Target: Gamma-butyrobetaine hydroxylase-like N-terminal domain-containing protein.

Target sequence: MRIPSGIELHKASRTLTLKYGPEESYTLSAEFLRVHSPSAEVQGHGKPILQYGKLNVGLTQLEPAGNYALKLTFDDGHDSGLFTWDYLYQLATRQEELWNDYLQELAAAGRSRDPDETVVRLML

Starting nanobody, numbered sequentially along the chain: QVQLQESGGGLVQAGGSLRLSCAASGRISENFRMGWFRQAPGKEREFVATIIDRFNIMYYTDSVKGRFTISRDNAKNTVYLQMNSLKPDDTAVYYCAANYNQGNLGDDEKDYDYWGQGTQVTVSS

Folding the sequences together gives this model.
Amino acid sequence: MRIPSGIELHKASRTLTLKYGPEESYTLSAEFLRVHSPSAEVQGHGKPILQYGKLNVGLTQLEPAGNYALKLTFDDGHDSGLFTWDYLYQLATRQEELWNDYLQELAAAGRSRDPDETVVRLML
Amino acid sequence: QVQLQESGGGLVQAGGSLRLSCAASGRISENFRMGWFRQAPGKEREFVATIIDRFNIMYYTDSVKGRFTISRDNAKNTVYLQMNSLKPDDTAVYYCAANYNQGNLGDDEKDYDYWGQGTQVTVSS
Repeated sequence: MRIPSGIELHKASRTLTLKYGPEESYTLSAEFLRVHSPSAEVQGHGKPILQYGKLNVGLTQLEPAGNYALKLTFDDGHDSGLFTWDYLYQLATRQEELWNDYLQELAAAGRSRDPDETVVRLML
Repeated sequence: QVQLQESGGGLVQAGGSLRLSCAASGRISENFRMGWFRQAPGKEREFVATIIDRFNIMYYTDSVKGRFTISRDNAKNTVYLQMNSLKPDDTAVYYCAANYNQGNLGDDEKDYDYWGQGTQVTVSS
């Protein structure tokens, strides 16, 4: 289990930096964390629910949950995900792969990261 | 029940560096949050940086990000603010503040119960 030696919140850039000693650190966007939240809303019942329109989501609070996880509060009101230290490390070390998978899933679903973009379909 | 004493202020030229220290005494817990605020002449006191004792959760105001580093020595109950690449706009009285962490970021001065006397930092152009 890899526990960060330091955690830096960057509200303006909407990022979180996880430090694992002096030579290893990773910066994760709030959007990346939001769309990969371990909460039931995002993970469903074993079938992840695609999160879209989260381009501008930021972090407003961080709170340790016991000794095992970090609770992240997002400015869209999402606060139900507990990010375990192991999960955070997996997200950090695999973020390029996971981000590319997410972008492909968005494209396949005809959805966008932009919360203001409207997918208009004929309702008739 | 907590006393805070800042030190390390002074006069420095723009582009220079200073390190502020804040020694805490009294009842200290592992969830004790410490932070730095500053007040320039004629302005309201503003947030600079905070660090939560556990896990070293750090947050900075945007104007100092990348230039200032907050750190903690728990053995000495001391928090530090390393200030690099100083600008004239950084001129202020710098205050150390502390409280028991209540699950927020600690970027509001109303979150803090204990305050130091302040130390003057003056950055000449």

All structures and binding effects described here are computed, not measured.

## Mutant 1: R54T/F55I

The predicted result of R54T/F55I is much poorer binding than that of the starting nanobody, which remains the working design. In the binder's CDR2, R54 hydrogen-bonds to target N67 and the backbone of G66, while F55 rests against target I3, P64 and W85. The mutant cannot be placed reliably on the target. Threonine probably lacks arginine's reach, and isoleucine the broad face of an aromatic ring, but their effects cannot be separated.

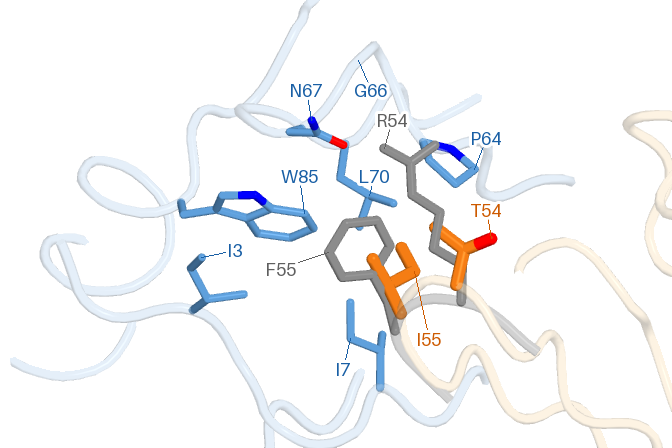
R54T/F55I near target I3, P64, G66, N67 and W85, with old side chains in gray, new ones in orange and target residues in blue. These views use one predicted model apiece and draw its polar contacts as dashes; only those that persist from model to model count as bonds in the text.

## Mutant 2: R54L/L105P

Compared with the working design, R54L/L105P ranks far lower for predicted binding and is dropped. L105, in CDR3, originally lies against target L9, K11, T60 and Q61, and the mutant has no dependable binding geometry. A leucine side chain cannot make the hydrogen bonds of R54, and proline may distort CDR3. Either change could account for the loss.

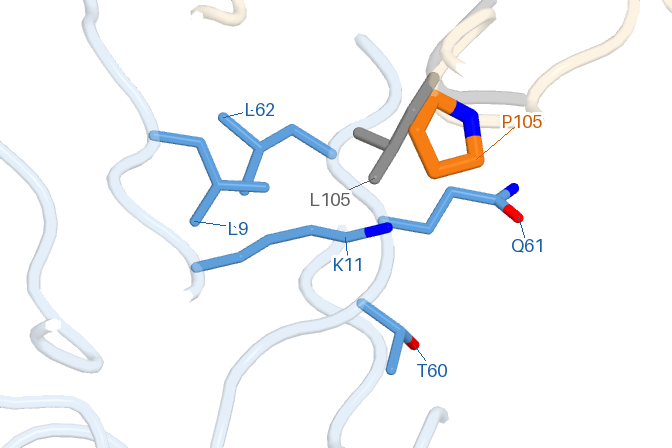
L105P beside target L9, K11, T60, Q61 and L62.

## Mutant 3: I52M/G103R

Modelled here is I52M/G103R, which appears to enhance binding. In CDR2, I52 has no persistent target contact, whereas M52 grazes target L62. In CDR3, G103 brushes target Q61 and E63, and R103 only Q61. Such faint contacts do not explain the gain or show which replacement supplies it. Both enter the working design.

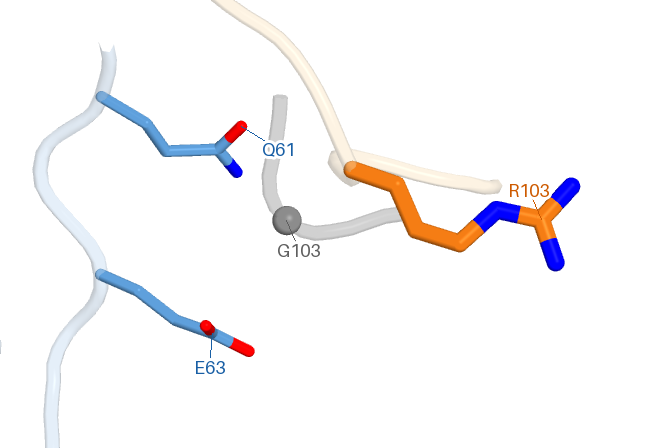
G103R with target Q61 and E63.

## Mutant 4: Q102A/K110E

Relative to the working design, Q102A/K110E is predicted to make the nanobody a better binder. Q102 makes a glancing contact with target Q61 that alanine lacks, and neither lysine nor glutamate at binder position 110 steadily engages the target. The contacts leave the improvement unexplained. Both CDR3 replacements are carried forward.

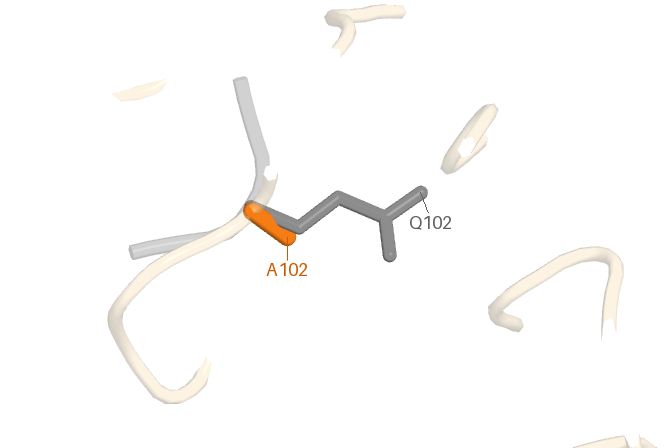
Q102A, with no target residue near enough to be drawn.

## Mutant 5: I57T

I57T is expected to make the nanobody bind far worse. I57, in CDR2, nestles against the nonpolar target residues I7, L62 and P64, and with threonine no reliable complex emerges. Threonine is branched like isoleucine but smaller and polar, suggesting that this patch needs hydrophobic bulk. I57 is retained.

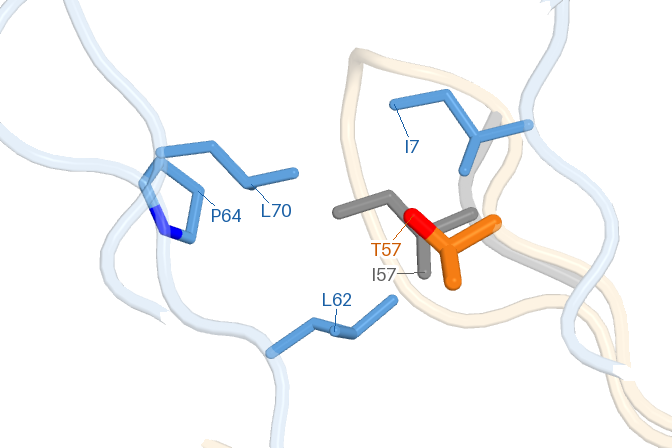
I57T among target I7, L62, P64 and L70.

## Mutant 6: R54H

R54H is classed as lowering predicted affinity. The arginine's hydrogen bonds to target N67 and the G66 backbone give way to a marginal contact between histidine and N67. Although histidine can form hydrogen bonds, it is probably too short and rigid to engage this target loop. The working design keeps R54.

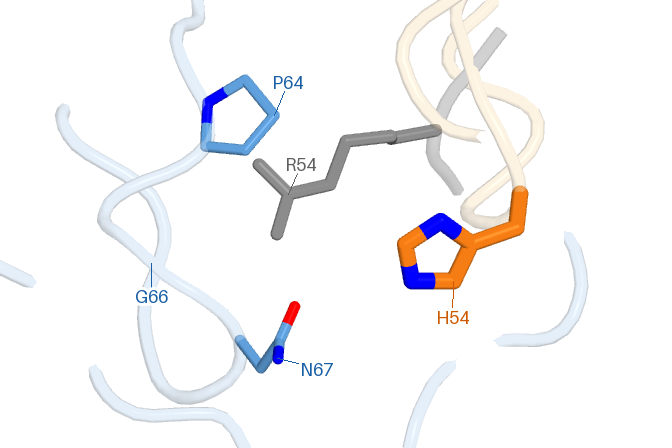
R54H near target P64, G66 and N67.

## Mutant 7: R54K/N56D

For R54K/N56D, the computed result is much poorer binding. N56, in CDR2, hydrogen-bonds to the backbone of target S5 and pairs its own backbone with that of target I7. The mutant's position on the target is uncertain. Lysine keeps the charge of R54 but lacks its array of hydrogen-bond donors, while aspartate cannot donate to a backbone carbonyl as asparagine can. Either may contribute, and neither is kept.

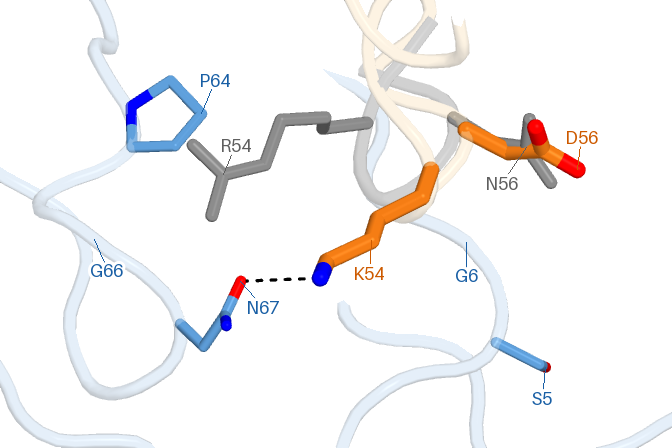
R54K/N56D with target S5, G6, P64, G66 and N67.

## Mutant 8: I57K/L105T

Set against the working design, I57K/L105T ranks far lower for modelled binding and is discarded. Beforehand, I57 meets target I7, L62 and P64, and L105 meets target L9, T60 and Q61; afterwards, contacts cannot be assigned with confidence. Lysine would bring a charge into a nonpolar patch, a likely penalty consistent with I57T, though the smaller, polar T105 may also matter.

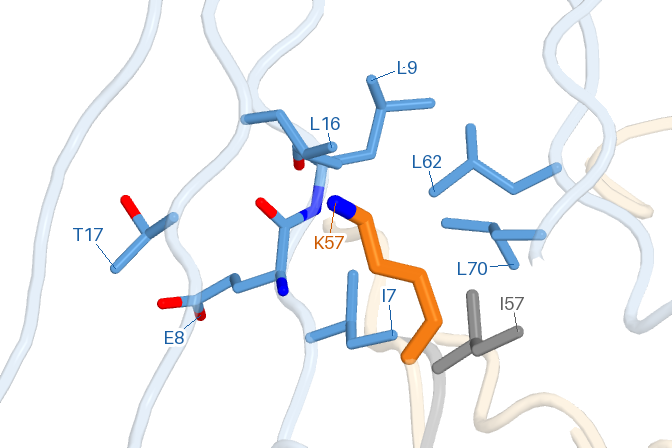
I57K laid onto the earlier design's pose, near target I7, L9, L62 and L70.

## Mutant 9: N104R

When N104R is modelled, it appears to enhance binding greatly. N104, in CDR3, only skims target Q61, whereas arginine lies along Q61 and E63 and forms a salt bridge with E63. Its length and positive charge plausibly suit this acidic spot on a target strand.

Other contacts shift as well. Binder D53 now meets target P64, binder F55 reaches target N67, and binder L105 gains a backbone hydrogen bond with target Q61. R54 loses its bond to the target G66 backbone, which therefore seems dispensable. N104R joins the working design.

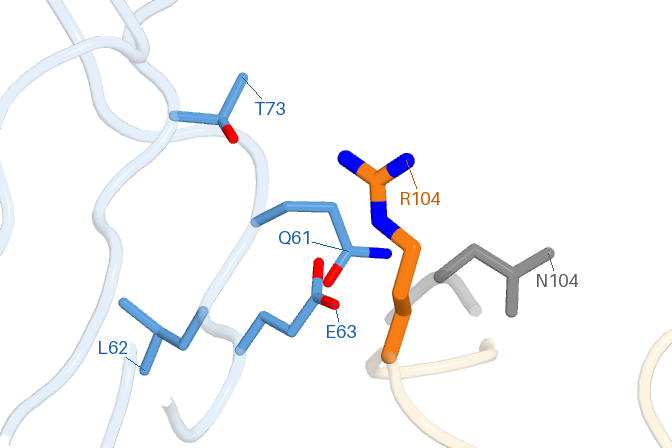
N104R near target Q61, L62, E63 and T73, with the previous binder laid onto the new pose.

## Mutant 10: R54Y/D107S

R54Y/D107S yields a poorer predicted binder than the working design and is not adopted. R54 leans on target N67 and hydrogen-bonds to it, while D107, in CDR3, lightly contacts target K11. Neither new residue holds a steady contact. Losing the N67 bond is a plausible cause, as with R54H, but a cost from D107S cannot be excluded.

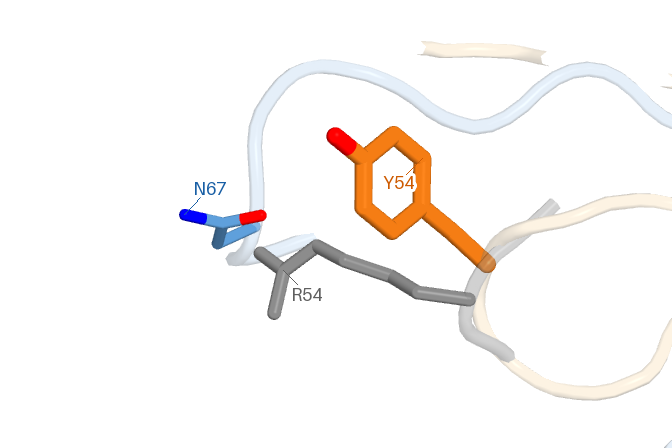
R54Y beside target N67.

## Mutant 11: F55W/L105W

With F55W/L105W, the nanobody is predicted to bind far worse. W55 keeps the contacts with target P64, N67 and W85 but loses I3. W105 still meets target L9 but trades L62 and the backbone hydrogen bond with Q61 for contacts with L59 and T60. Binder R104 also stops resting on target Q61. One or both tryptophans may be too bulky for a snug fit, and the pair is set aside.

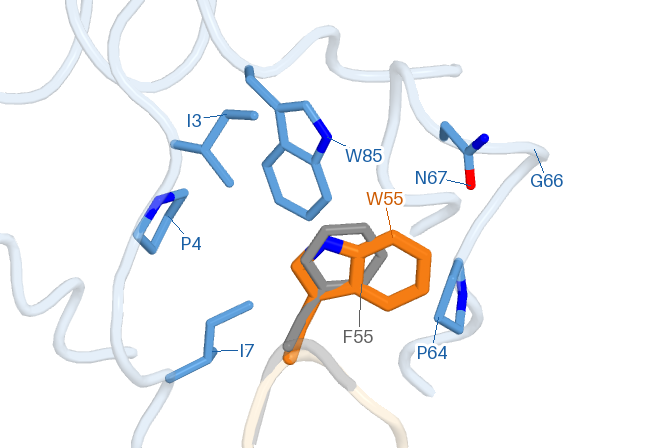
F55W among target I3, P64, N67 and W85.

## Mutant 12: N56I/Y59E

N56I/Y59E is computed to be affinity-lowering. I56 preserves the backbone pairing with target I7 and touches G6, but loses the hydrogen bond to S5. Also in CDR2, Y59 covers target L9 and K11, whereas E59 contacts only K11, without a salt bridge. The missing hydrogen bond, the missing aromatic surface or both may be responsible. The working design is unchanged.

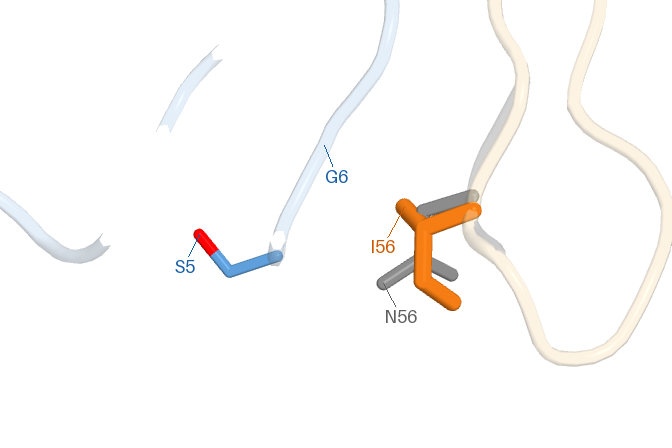
N56I next to target S5 and G6.

## Mutant 13: L105P

The prediction for L105P alone is much poorer binding. Leucine fits against target L9 and L62 and makes a backbone hydrogen bond with Q61, whereas proline only grazes Q61 and L62. Binder D53 also loses target P64. New contacts, from binder R54 to target P64 and G66 and from binder framework K65 to target S13, apparently fail to compensate. Proline probably both removes hydrophobic surface and constrains the loop, so L105 stays.

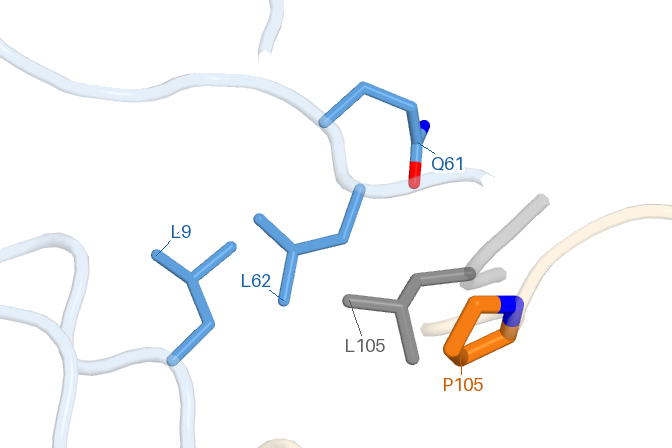
L105P with target L9, Q61 and L62.

## Mutant 14: Y100V

Benchmarked against the working design, Y100V ranks about equally for predicted binding. Neither residue at this CDR3 position has a lasting target contact, which probably explains the tolerance. Binder R54 regains its hydrogen bond to the target G66 backbone without evident benefit. The replacement is not carried forward.

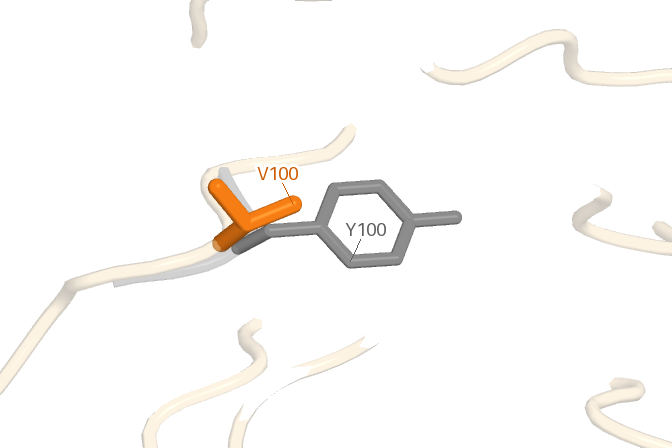
Y100V, with no target residue within drawing range.

## Mutant 15: M52F/R104N

As modelled, M52F/R104N appears to impair binding. F52 settles against target P64, where methionine only brushes L62 and P64. N104 contacts target Q61 but gives up E63 and the salt bridge. Given the effect of N104R alone, this reversal probably drives the decline, while the contribution of M52F is unresolved. Neither replacement is kept.

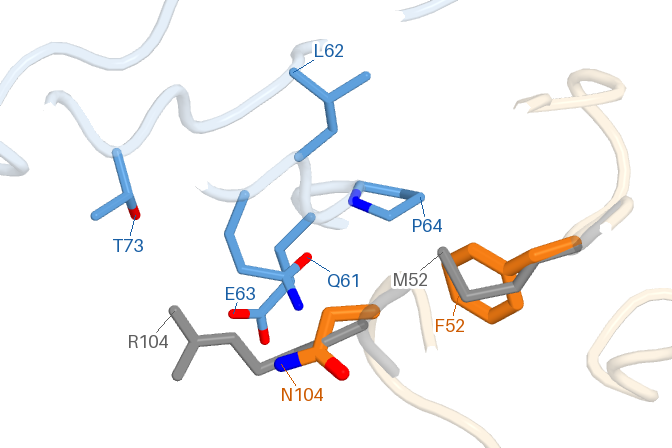
M52F/R104N near target Q61, L62, E63, P64 and T73.

## Final design

The best design carries I52M/Q102A/G103R/N104R/K110E. It ranks far above the starting nanobody for predicted binding, and its interface is modelled with confidence.

Final sequence: QVQLQESGGGLVQAGGSLRLSCAASGRISENFRMGWFRQAPGKEREFVATIMDRFNIMYYTDSVKGRFTISRDNAKNTVYLQMNSLKPDDTAVYYCAANYNARRLGDDEEDYDYWGQGTQVTVSS

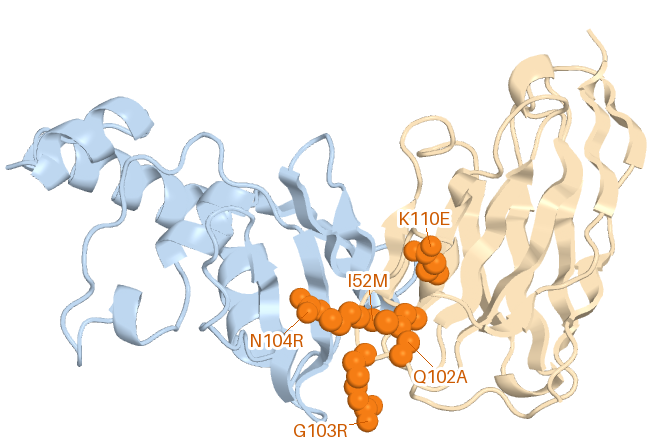
The whole final complex, with the target in pale blue, the binder in pale orange and side chains that differ from the start as orange spheres.

The predictions favor a CDR2 that runs alongside a target strand, with the backbones of binder N56 and M58 bonded to target I7 and L9. They favor phenylalanine at binder position 55 against target I3, P64 and W85, and a hydrophobic isoleucine at 57 against target I7, L62 and P64. Hydrogen-bond donors suit binder positions 54 and 56, with arginine reaching target N67 and asparagine the target S5 backbone, while an aromatic Y59 covers target L9 and K11. The preferences at 55, 56 and 59 rest on paired replacements only. Binder framework residues Y60 and K65 contact target E8 and H10, respectively, but are untested.

In CDR3, the predictions favor a long, positive arginine at 104 opposite target E63, and leucine at 105 against target L9 and L62. They argue against polar or charged residues at binder position 57, proline at 105, tryptophans at 55 and 105 together, and giving up the arginine at either 54 or 104.